# Substitutions in a minibinder against Cytomitobacter thioredoxin

The target is thioredoxin from Cytomitobacter.

Target sequence: MNVININQENLNKLESGLCVLDFWAQWCGPCLNFSPIFEQVAKESNDGVSFCKINIDEMSSISQNYNVRSIPTLVILKDGKEIDRKTGSMSAEDLQKWINSNID

Starting binder sequence: MKRRTLTLRLRFIQPGEEPITRRIRVTYLVDTDDENEQFFKKNGGMKAVYELFKRLAREAGIEDFKIQLFTESVEDEDLQ

In silico complex, binder last:
């Protein structure tokens, strides 16, 4: 699957299904180092999970509403409701394990 | 009220060149205990450094570059 870059036109994508959000910024070194890992896991994932990136500089109001207090921050949504979050980067294996643990 | 100093590692990356690394210190005031607001004040400091160096690179005629910032330390001084 391809990573979805969230903007005002596709924001409603977050309202349904299982979404994994990556909050990031262009100036954030750790975020940029994590981006290829996020993309790798998305590419290897089935159609049941949407992988979304949210640029906190472009989508400031939404990022604040999720109480983002560090970046990168990852959030799992199910039908628009936050069900878990992790701060900091992680390995592809850990990301896959974390997502799989929340599919139930 | 606190005075917060960030020590940032800045990496300036150009295609085909060795990355350049510099340490930058940014000091600003934090007047809230709200962790979300504190994060956005930290962003203001880091974003300001990013925008300054981006502008300096462009003024020097460098168009193809990346700037990465990493926080090395955060130091707070209580003012009250």
């Amino acid at each position: 699957m391809n990573v979805i870059n969230i903007n005002q036109e596709n924001l409603n994508k977050l309202e349904s299904g299982l979404c994994v959000l990556d909050f990031w910024a262009q100036w954030c070194g750790p975020c940029l180092n994590f981006s290829p890992i996020f993309e790798q896991v998305a590419k290897e994932s089935n159609d049941g999970v949407s992988f979304c990136k949210i640029n906190i500089d472009e989508m400031s109001s939404i990022s604040q509403n999720y109480n983002v207090r560090s970046i990168p921050t990852l959030v799992i949504l199910k039908d628009g409701k936050e069900i878990d979050r992790k701060t900091g980067s992680m390995s592809a294996e850990d990301l896959q394990k974390w997502i799989n643990s929340n599919i139930d | 009220m606190k005075r917060r100093t960030l020590t940032l590692r800045l990496r300036f990356i150009q295609p085909g060149e060795e990355p350049i690394t510099r340490r930058i210190r940014v000091t600003y005031l934090v007047d809230t205990d709200d962790e979300n607001e504190q994060f956005f004040k930290k962003n203001g400091g880091m974003k300001a450094v990013y925008e300054l160096f981006k502008r300096l690179a462009r003024e020097a005629g460098i168009e193809d570059f990346k700037i990465q910032l990493f926080t090395e330390s955060v130091e707070d001084e209580d003012l009250q």

All structures and outcomes described here come from computational predictions of the binding interface, not from measurements.

## Y50Q

Binder Tyr50, in helix 1, rests against target Gln26 and Trp27. With glutamine in its place, predicted binding is weaker than for the starting design. The mutant has no reliable modelled placement, but losing an aromatic ring beside the target's tryptophan is a plausible cause. Tyrosine stays.

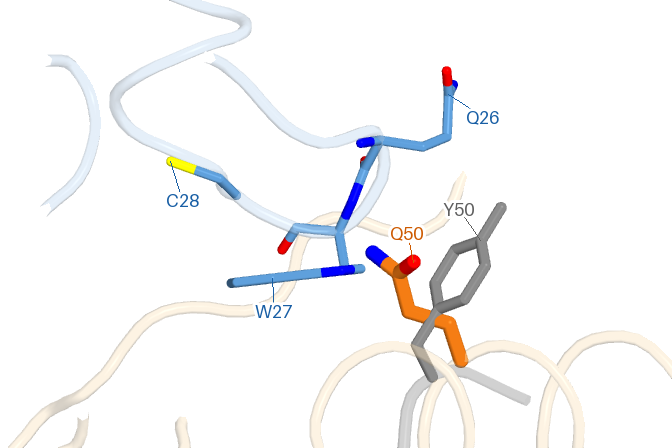
Y50Q overlaid on the earlier design's pose, with the old side chain gray, the new one orange, and target Gln26, Trp27 and Cys28 blue. Dashes in these pictures mark polar contacts in a single prediction; the text counts only contacts that most of the models share.

## E35Q

Binder Glu35, also in helix 1, forms a salt bridge with target Arg69. Glutamine keeps roughly the same shape without the charge. Predicted affinity falls, and the substitution is dropped. The complex is too uncertain to show whether the missing charge is responsible.

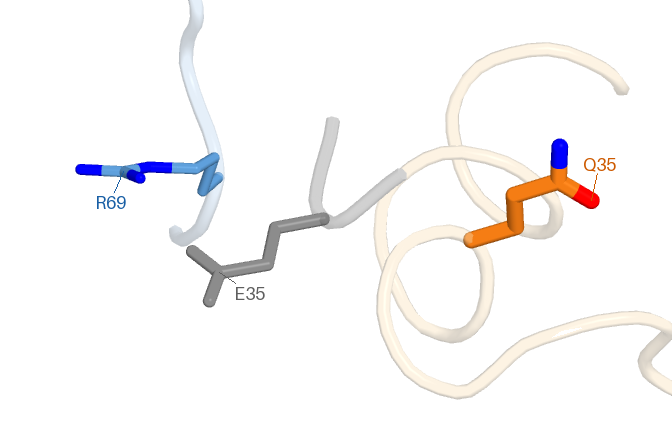
E35Q overlaid on the earlier design's pose, beside target Arg69.

## K42M

Methionine replaces binder Lys42, a helix 1 residue with no consistent target contact. The mutant outperforms the starting design in silico and becomes the best design so far. Met42 makes no consistent contact either, although binder Phe40 now reaches target Ser63. The benefit may be indirect, perhaps through a small adjustment of the helix.

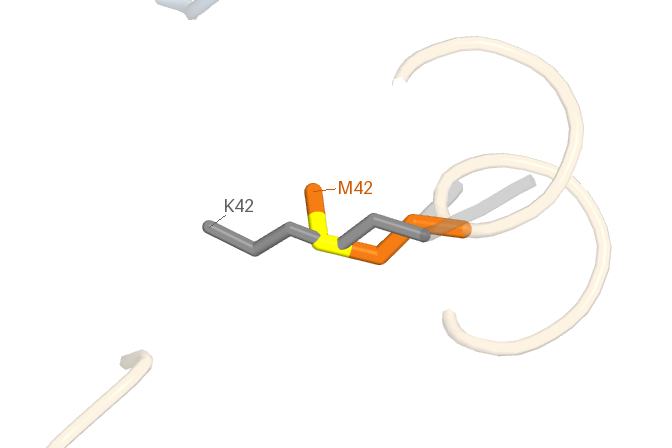
K42M, with no target residue near enough to be drawn.

## Y50F + F70M

Binder Tyr50, against target Gln26 and Trp27, loses its hydroxyl. In strand 3, binder Phe70, which lies over target Gly29 and Pro30, becomes methionine. The pair is disfavored by the calculation and is not kept. No dependable pose emerges, and the cost could come from either substitution or both.

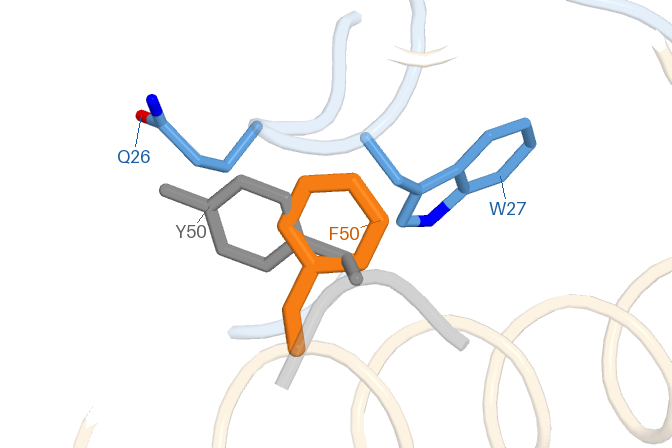
Y50F with target Gln26 and Trp27.

## N36D + Q68N

Binder Asn36, in helix 1, only grazes target Gln64, Asn67, Val68 and Arg69, while binder Gln68, in strand 3, contacts target Gly29. This mutant makes the first acidic and shortens the second. Predicted binding is weaker, so neither change is retained. With the binding geometry unresolved, the effects of charge and reach cannot be separated.

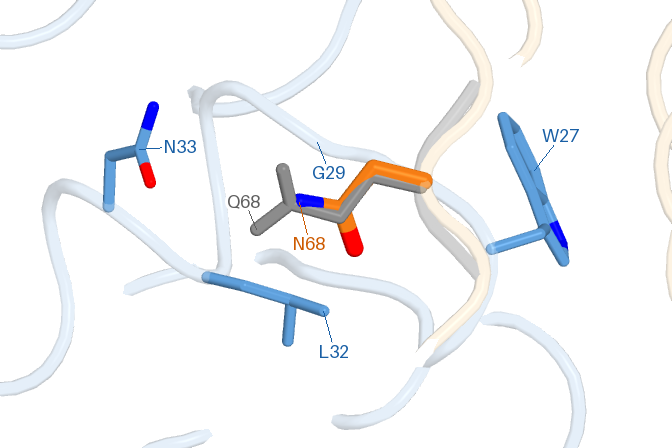
Q68N with target Trp27, Gly29, Leu32 and Asn33.

## F70W

The ring of binder Phe70, over target Gly29 and Pro30, is enlarged to tryptophan. The substitution is computed to be unfavorable, and phenylalanine remains. The mutant cannot be placed with confidence. One possibility is that this patch, at the start of a target helix, fits a phenyl ring better than a wider indole.

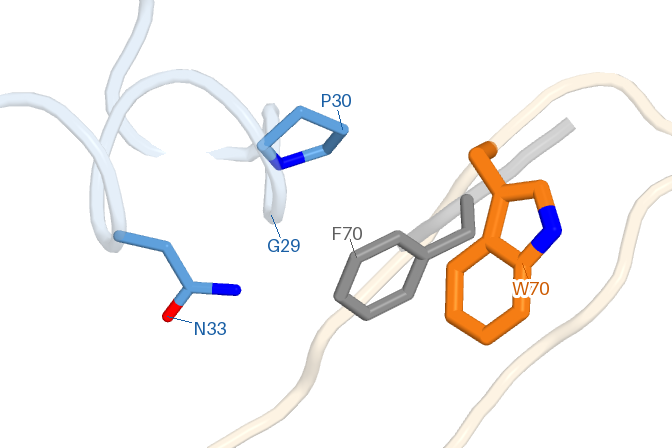
F70W with target Gly29, Pro30 and Asn33.

## L69R

Binder Leu69, in strand 3, touches target Trp27 and makes backbone-to-backbone hydrogen bonds with that residue and target Gly29. When it becomes arginine, predicted affinity falls, so leucine is kept. The modelled pose is uncertain. Arginine could in principle form the same backbone bonds, which suggests that its long, charged side chain is the difficulty.

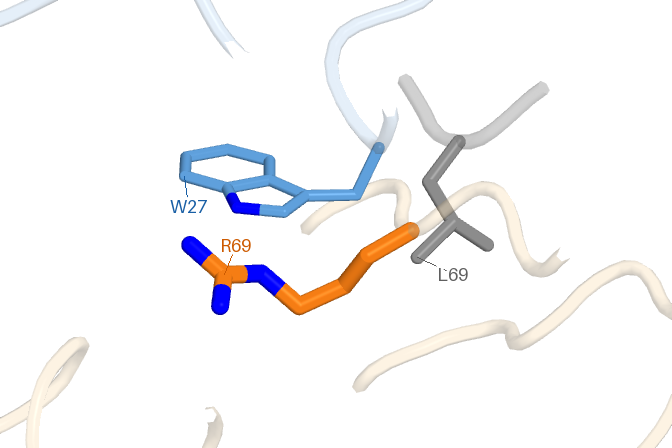
L69R beside target Trp27.

## Q68F

Phenylalanine replaces binder Gln68, putting an aromatic ring where a flexible polar chain meets target Gly29. The mutant underperforms the best design so far in silico and is set aside. There is no trustworthy pose to inspect, though a rigid ring may be hard to accommodate here.

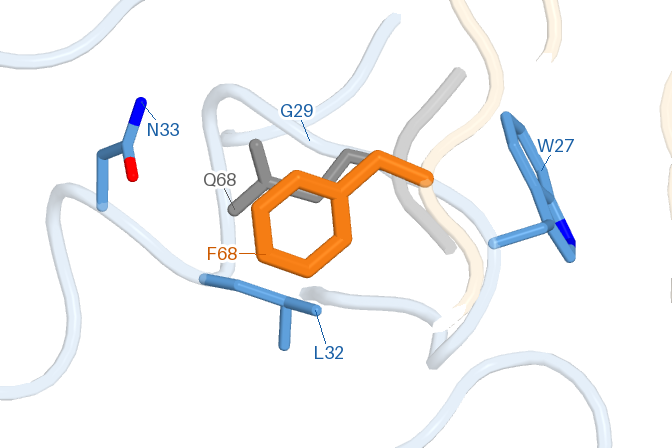
Q68F with target Trp27, Gly29, Leu32 and Asn33.

## N36M

Binder Asn36, in marginal contact with target Gln64, Asn67, Val68 and Arg69, becomes methionine. Predicted binding is stronger, and N36M is carried forward with K42M. Met36 settles against target Gln64, Asn67 and Arg69, while binder Phe39 loses target Ile71 and binder Phe40 loses target Ser63. The longer, flexible side chain probably covers this surface well enough to outweigh those losses.

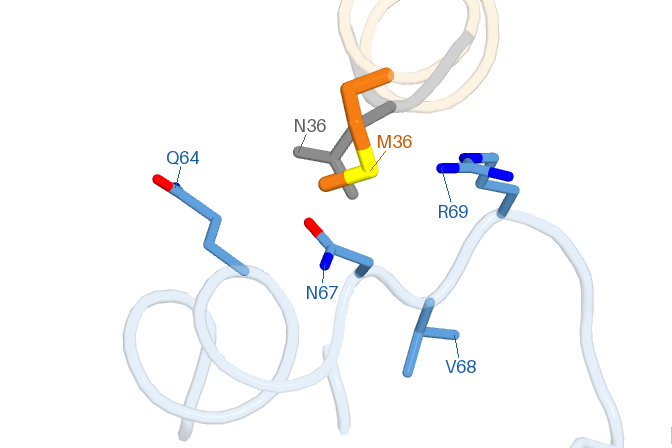
N36M with target Gln64, Asn67, Val68 and Arg69.

## N43A + Y50W

Binder Asn43 and Tyr50 both contact target Trp27 from helix 1, and Tyr50 also meets target Gln26. The first shrinks to alanine and the second grows to tryptophan. Predicted affinity rises sharply, making this the best design so far.

Both new residues keep their predecessors' partners. Binder Phe39 regains target Ile71, and binder Phe40 regains target Ser63. Binder Gln68 gains packing with target Leu32 and loses a hydrogen bond to target Asn33. Small, helix-favoring alanine may let the helix seat more closely, while tryptophan offers a broader aromatic face. Neither is tested alone, so the gain belongs to the pair.

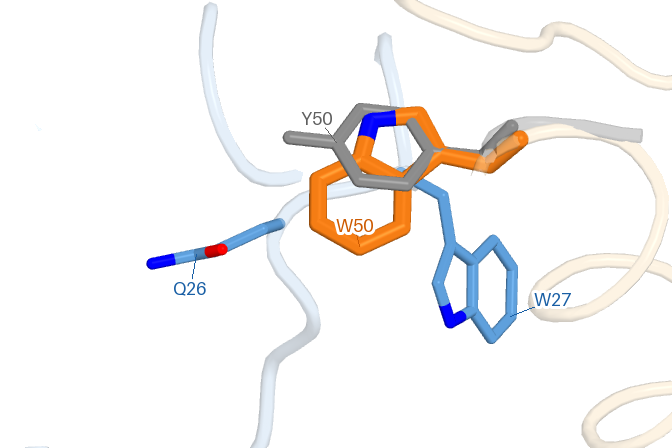
Y50W with target Gln26 and Trp27.

## K41I + Q68M

Binder Lys41, in helix 1 and without a regular target partner, becomes isoleucine. Binder Gln68, now against target Gly29 and Leu32, becomes methionine. The mutant is favored by the calculation, and both substitutions are kept. Ile41 still has no regular partner, and Met68 touches the same two residues. A flexible nonpolar chain may suit the target's leucine, but an indirect contribution from Ile41 is also possible.

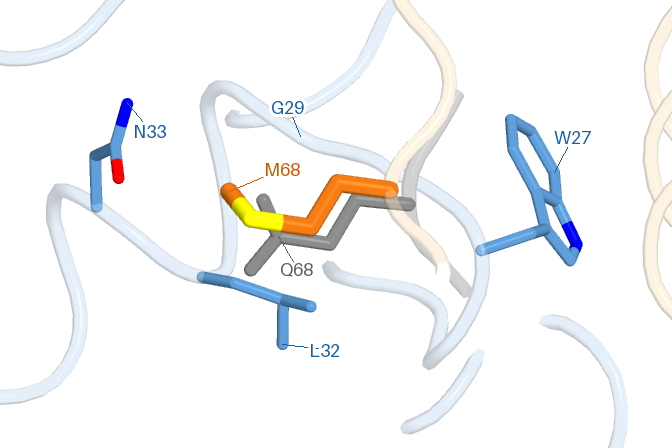
Q68M with target Trp27, Gly29, Leu32 and Asn33.

## F70M

Methionine again replaces binder Phe70 over target Gly29 and Pro30, this time as the only change. Predicted binding weakens, and Phe70 stays. Met70 finds no stable contact, and binder Lys47 loses its contact with target Trp27. Together with F70W, this suggests that the glycine-proline surface prefers a flat ring of moderate size.

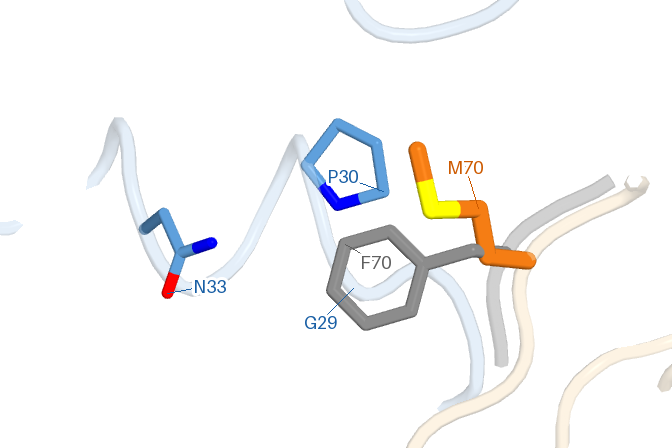
F70M with target Gly29, Pro30 and Asn33.

## F39Y

From helix 1, binder Phe39 nestles among the target loop residues Ile56, Val68, Arg69, Ser70 and Ile71. Tyrosine adds a hydroxyl to its ring. Predicted affinity falls steeply, and the mutant is discarded. Tyr39 no longer touches either isoleucine, and binder Phe40 loses target Ser63. The hydrophobic part of this site probably has little room for an extra polar group.

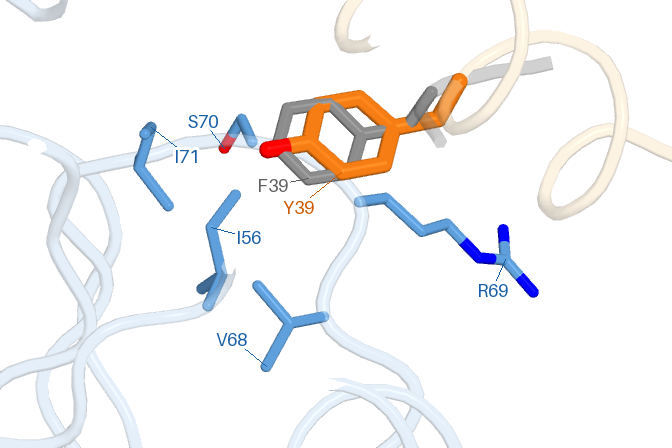
F39Y with target Ile56, Val68, Arg69, Ser70 and Ile71.

## F39V + K47R

Valine replaces binder Phe39 at that same site, and arginine replaces binder Lys47, a helix 1 residue lying against target Trp27 and Asp57. The combination is strongly disfavored by the calculation and is not adopted.

Val39 reaches only target Arg69. Binder Met36 loses target Gln64, and binder Phe40 loses target Ser63. Arg47 keeps both partners and adds a salt bridge with target Asp57. The lost ring packing likely outweighs this new charge pair, although the effect of K47R alone is unknown.

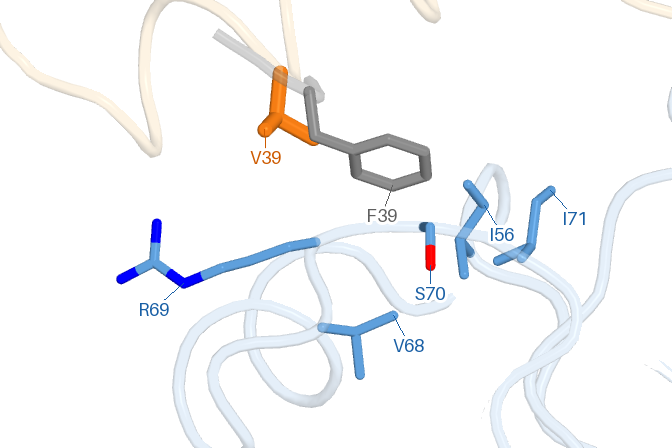
F39V with target Ile56, Val68, Arg69, Ser70 and Ile71.

## M46G

Binder Met46 leans on target Trp27 from helix 1, and glycine removes its side chain. Predicted binding is much weaker, so methionine is retained. Gly46 scarcely reaches the tryptophan. The loss of nonpolar packing is a likely cause, perhaps compounded by glycine's tendency to destabilize helices.

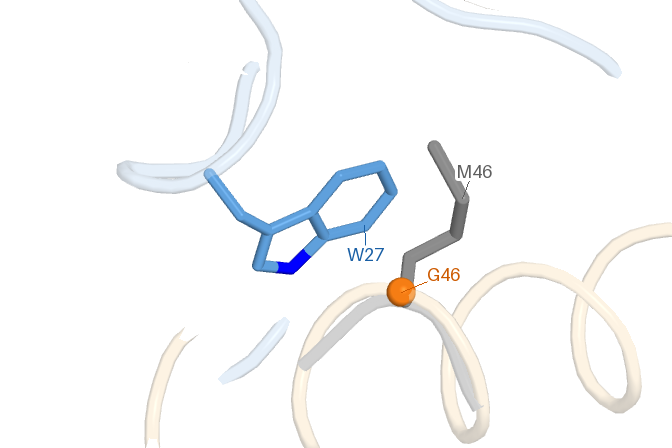
M46G beside target Trp27.

## F40V + F70H

Binder Phe40, in helix 1, contacts target Ile56, Ser63 and Gln64, and binder Phe70 covers target Gly29 and Pro30. They become valine and histidine, respectively. The mutant underperforms in silico, and both phenylalanines stay. Val40 merely brushes target Gln64, and His70 keeps only target Pro30. Both sites lose packing, so either could account for the result.

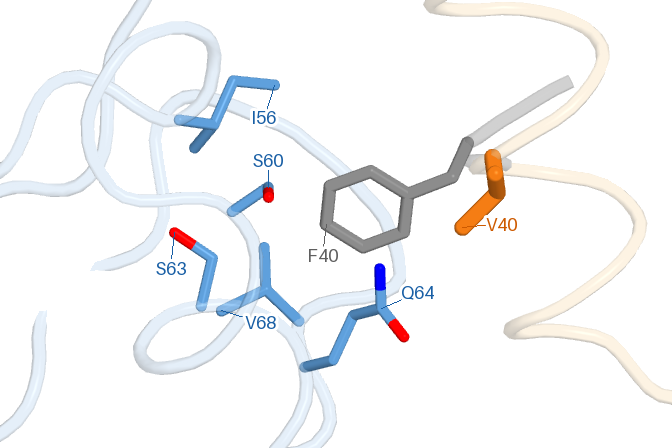
F40V with target Ile56, Ser60, Ser63, Gln64 and Val68.

## E35R

Arginine reverses the charge of binder Glu35, the salt-bridge partner of target Arg69. Predicted affinity is essentially unchanged, and the best design so far keeps glutamate. Arg35 puts a positive charge near the target's arginine at no evident cost, suggesting that the salt bridge contributes little in this design. The contacts do not explain why E35Q, made in an earlier design, is disfavored while this reversal is tolerated.

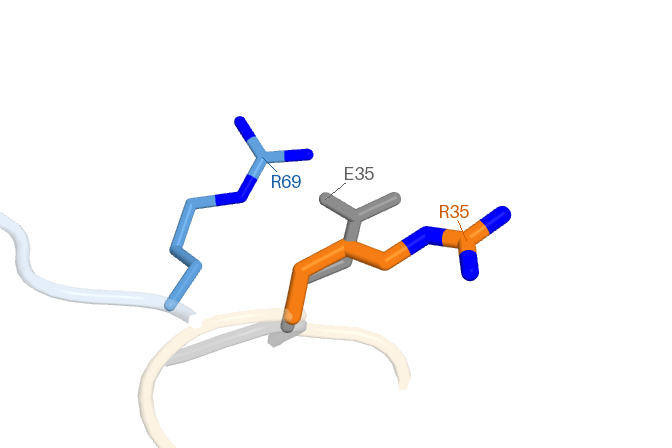
E35R beside target Arg69.

## A43Y

Binder Ala43, whose methyl group touches target Trp27, becomes tyrosine. The substitution is computed to be highly unfavorable, and alanine remains.

Tyr43 keeps target Trp27, reaches target Ser70 and Ile71, and hydrogen-bonds to the Ile71 backbone. Binder Lys47 also gains a salt bridge with target Asp57. However, binder Phe39 loses target Ile71, and binder Phe40 loses target Ser63. The bulky ring may make its contacts at the expense of more valuable packing by these neighbors.

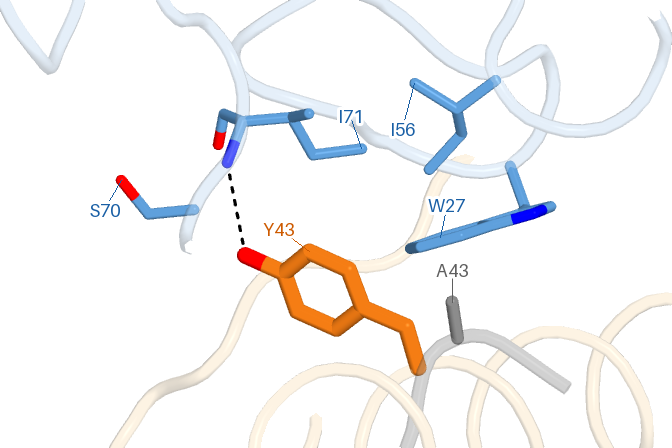
A43Y with target Trp27, Ile56, Ser70 and Ile71.

## F39Q + M46K

Glutamine replaces binder Phe39, which contacts target Ile56 and the loop from Val68 to Ile71. Lysine replaces binder Met46, beside target Trp27. Predicted affinity falls by a wide margin, and neither substitution is kept. The mutant has no well-defined pose, but the outcome fits the earlier signs that both positions depend on nonpolar packing.

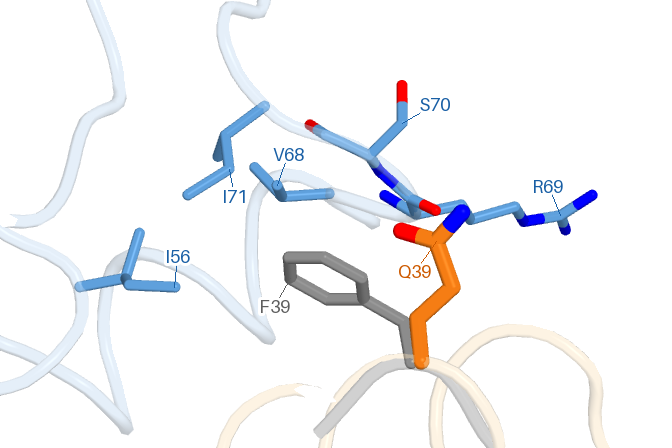
F39Q overlaid on the earlier design's pose, with target Ile56, Val68, Arg69, Ser70 and Ile71.

## N36M + K41I + K42M + N43A + Y50W + Q68M

The best design overall carries these six substitutions. Its predicted binding is much stronger than that of the starting design, and its interface is modelled with confidence.

Final binder sequence: MKRRTLTLRLRFIQPGEEPITRRIRVTYLVDTDDEMEQFFIMAGGMKAVWELFKRLAREAGIEDFKIMLFTESVEDEDLQ

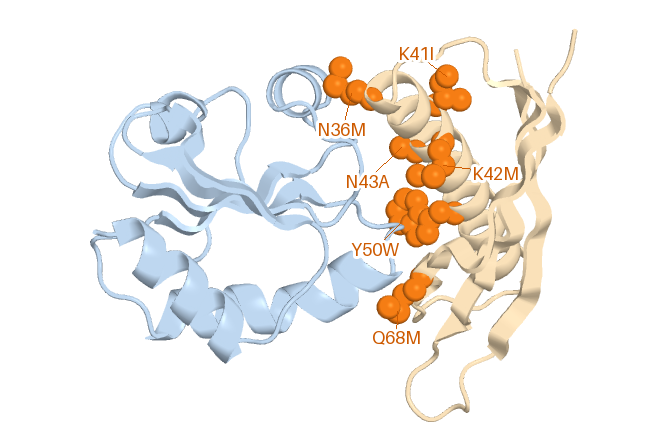
The whole final complex, with the target pale blue, the binder pale orange, and side chains that differ from the start as orange spheres.

The predictions favor a binder that surrounds target Trp27 with well-fitted, largely nonpolar groups. Binder Met46 and Leu69 contribute here, as does the pairing of a small Ala43 with a broad Trp50, while binder Lys47 spans target Trp27 and Asp57. At target Ile56 and the Val68 to Ile71 loop, phenylalanine is clearly the preferred residue among those tried at binder position 39. Binder Phe40 and Met36 extend this packing toward target Gln64.

Along strand 3, the favored design keeps the backbone hydrogen bonds of Leu69, a phenyl ring at position 70 over target Gly29 and Pro30, and a flexible methionine at position 68 beside target Leu32. Away from direct contact, it carries Met42 and Ile41, the latter tested only together with Met68.

The calculations argue against polar or undersized side chains at binder position 39, a bulky ring at 43 or 68, glycine at 46, glutamine at 50, arginine at 69, and the replacements tried at 70. Added salt bridges and hydrogen bonds do not rescue the mutants that disturb the Phe39 site, so the predictions favor preserving close nonpolar fit first.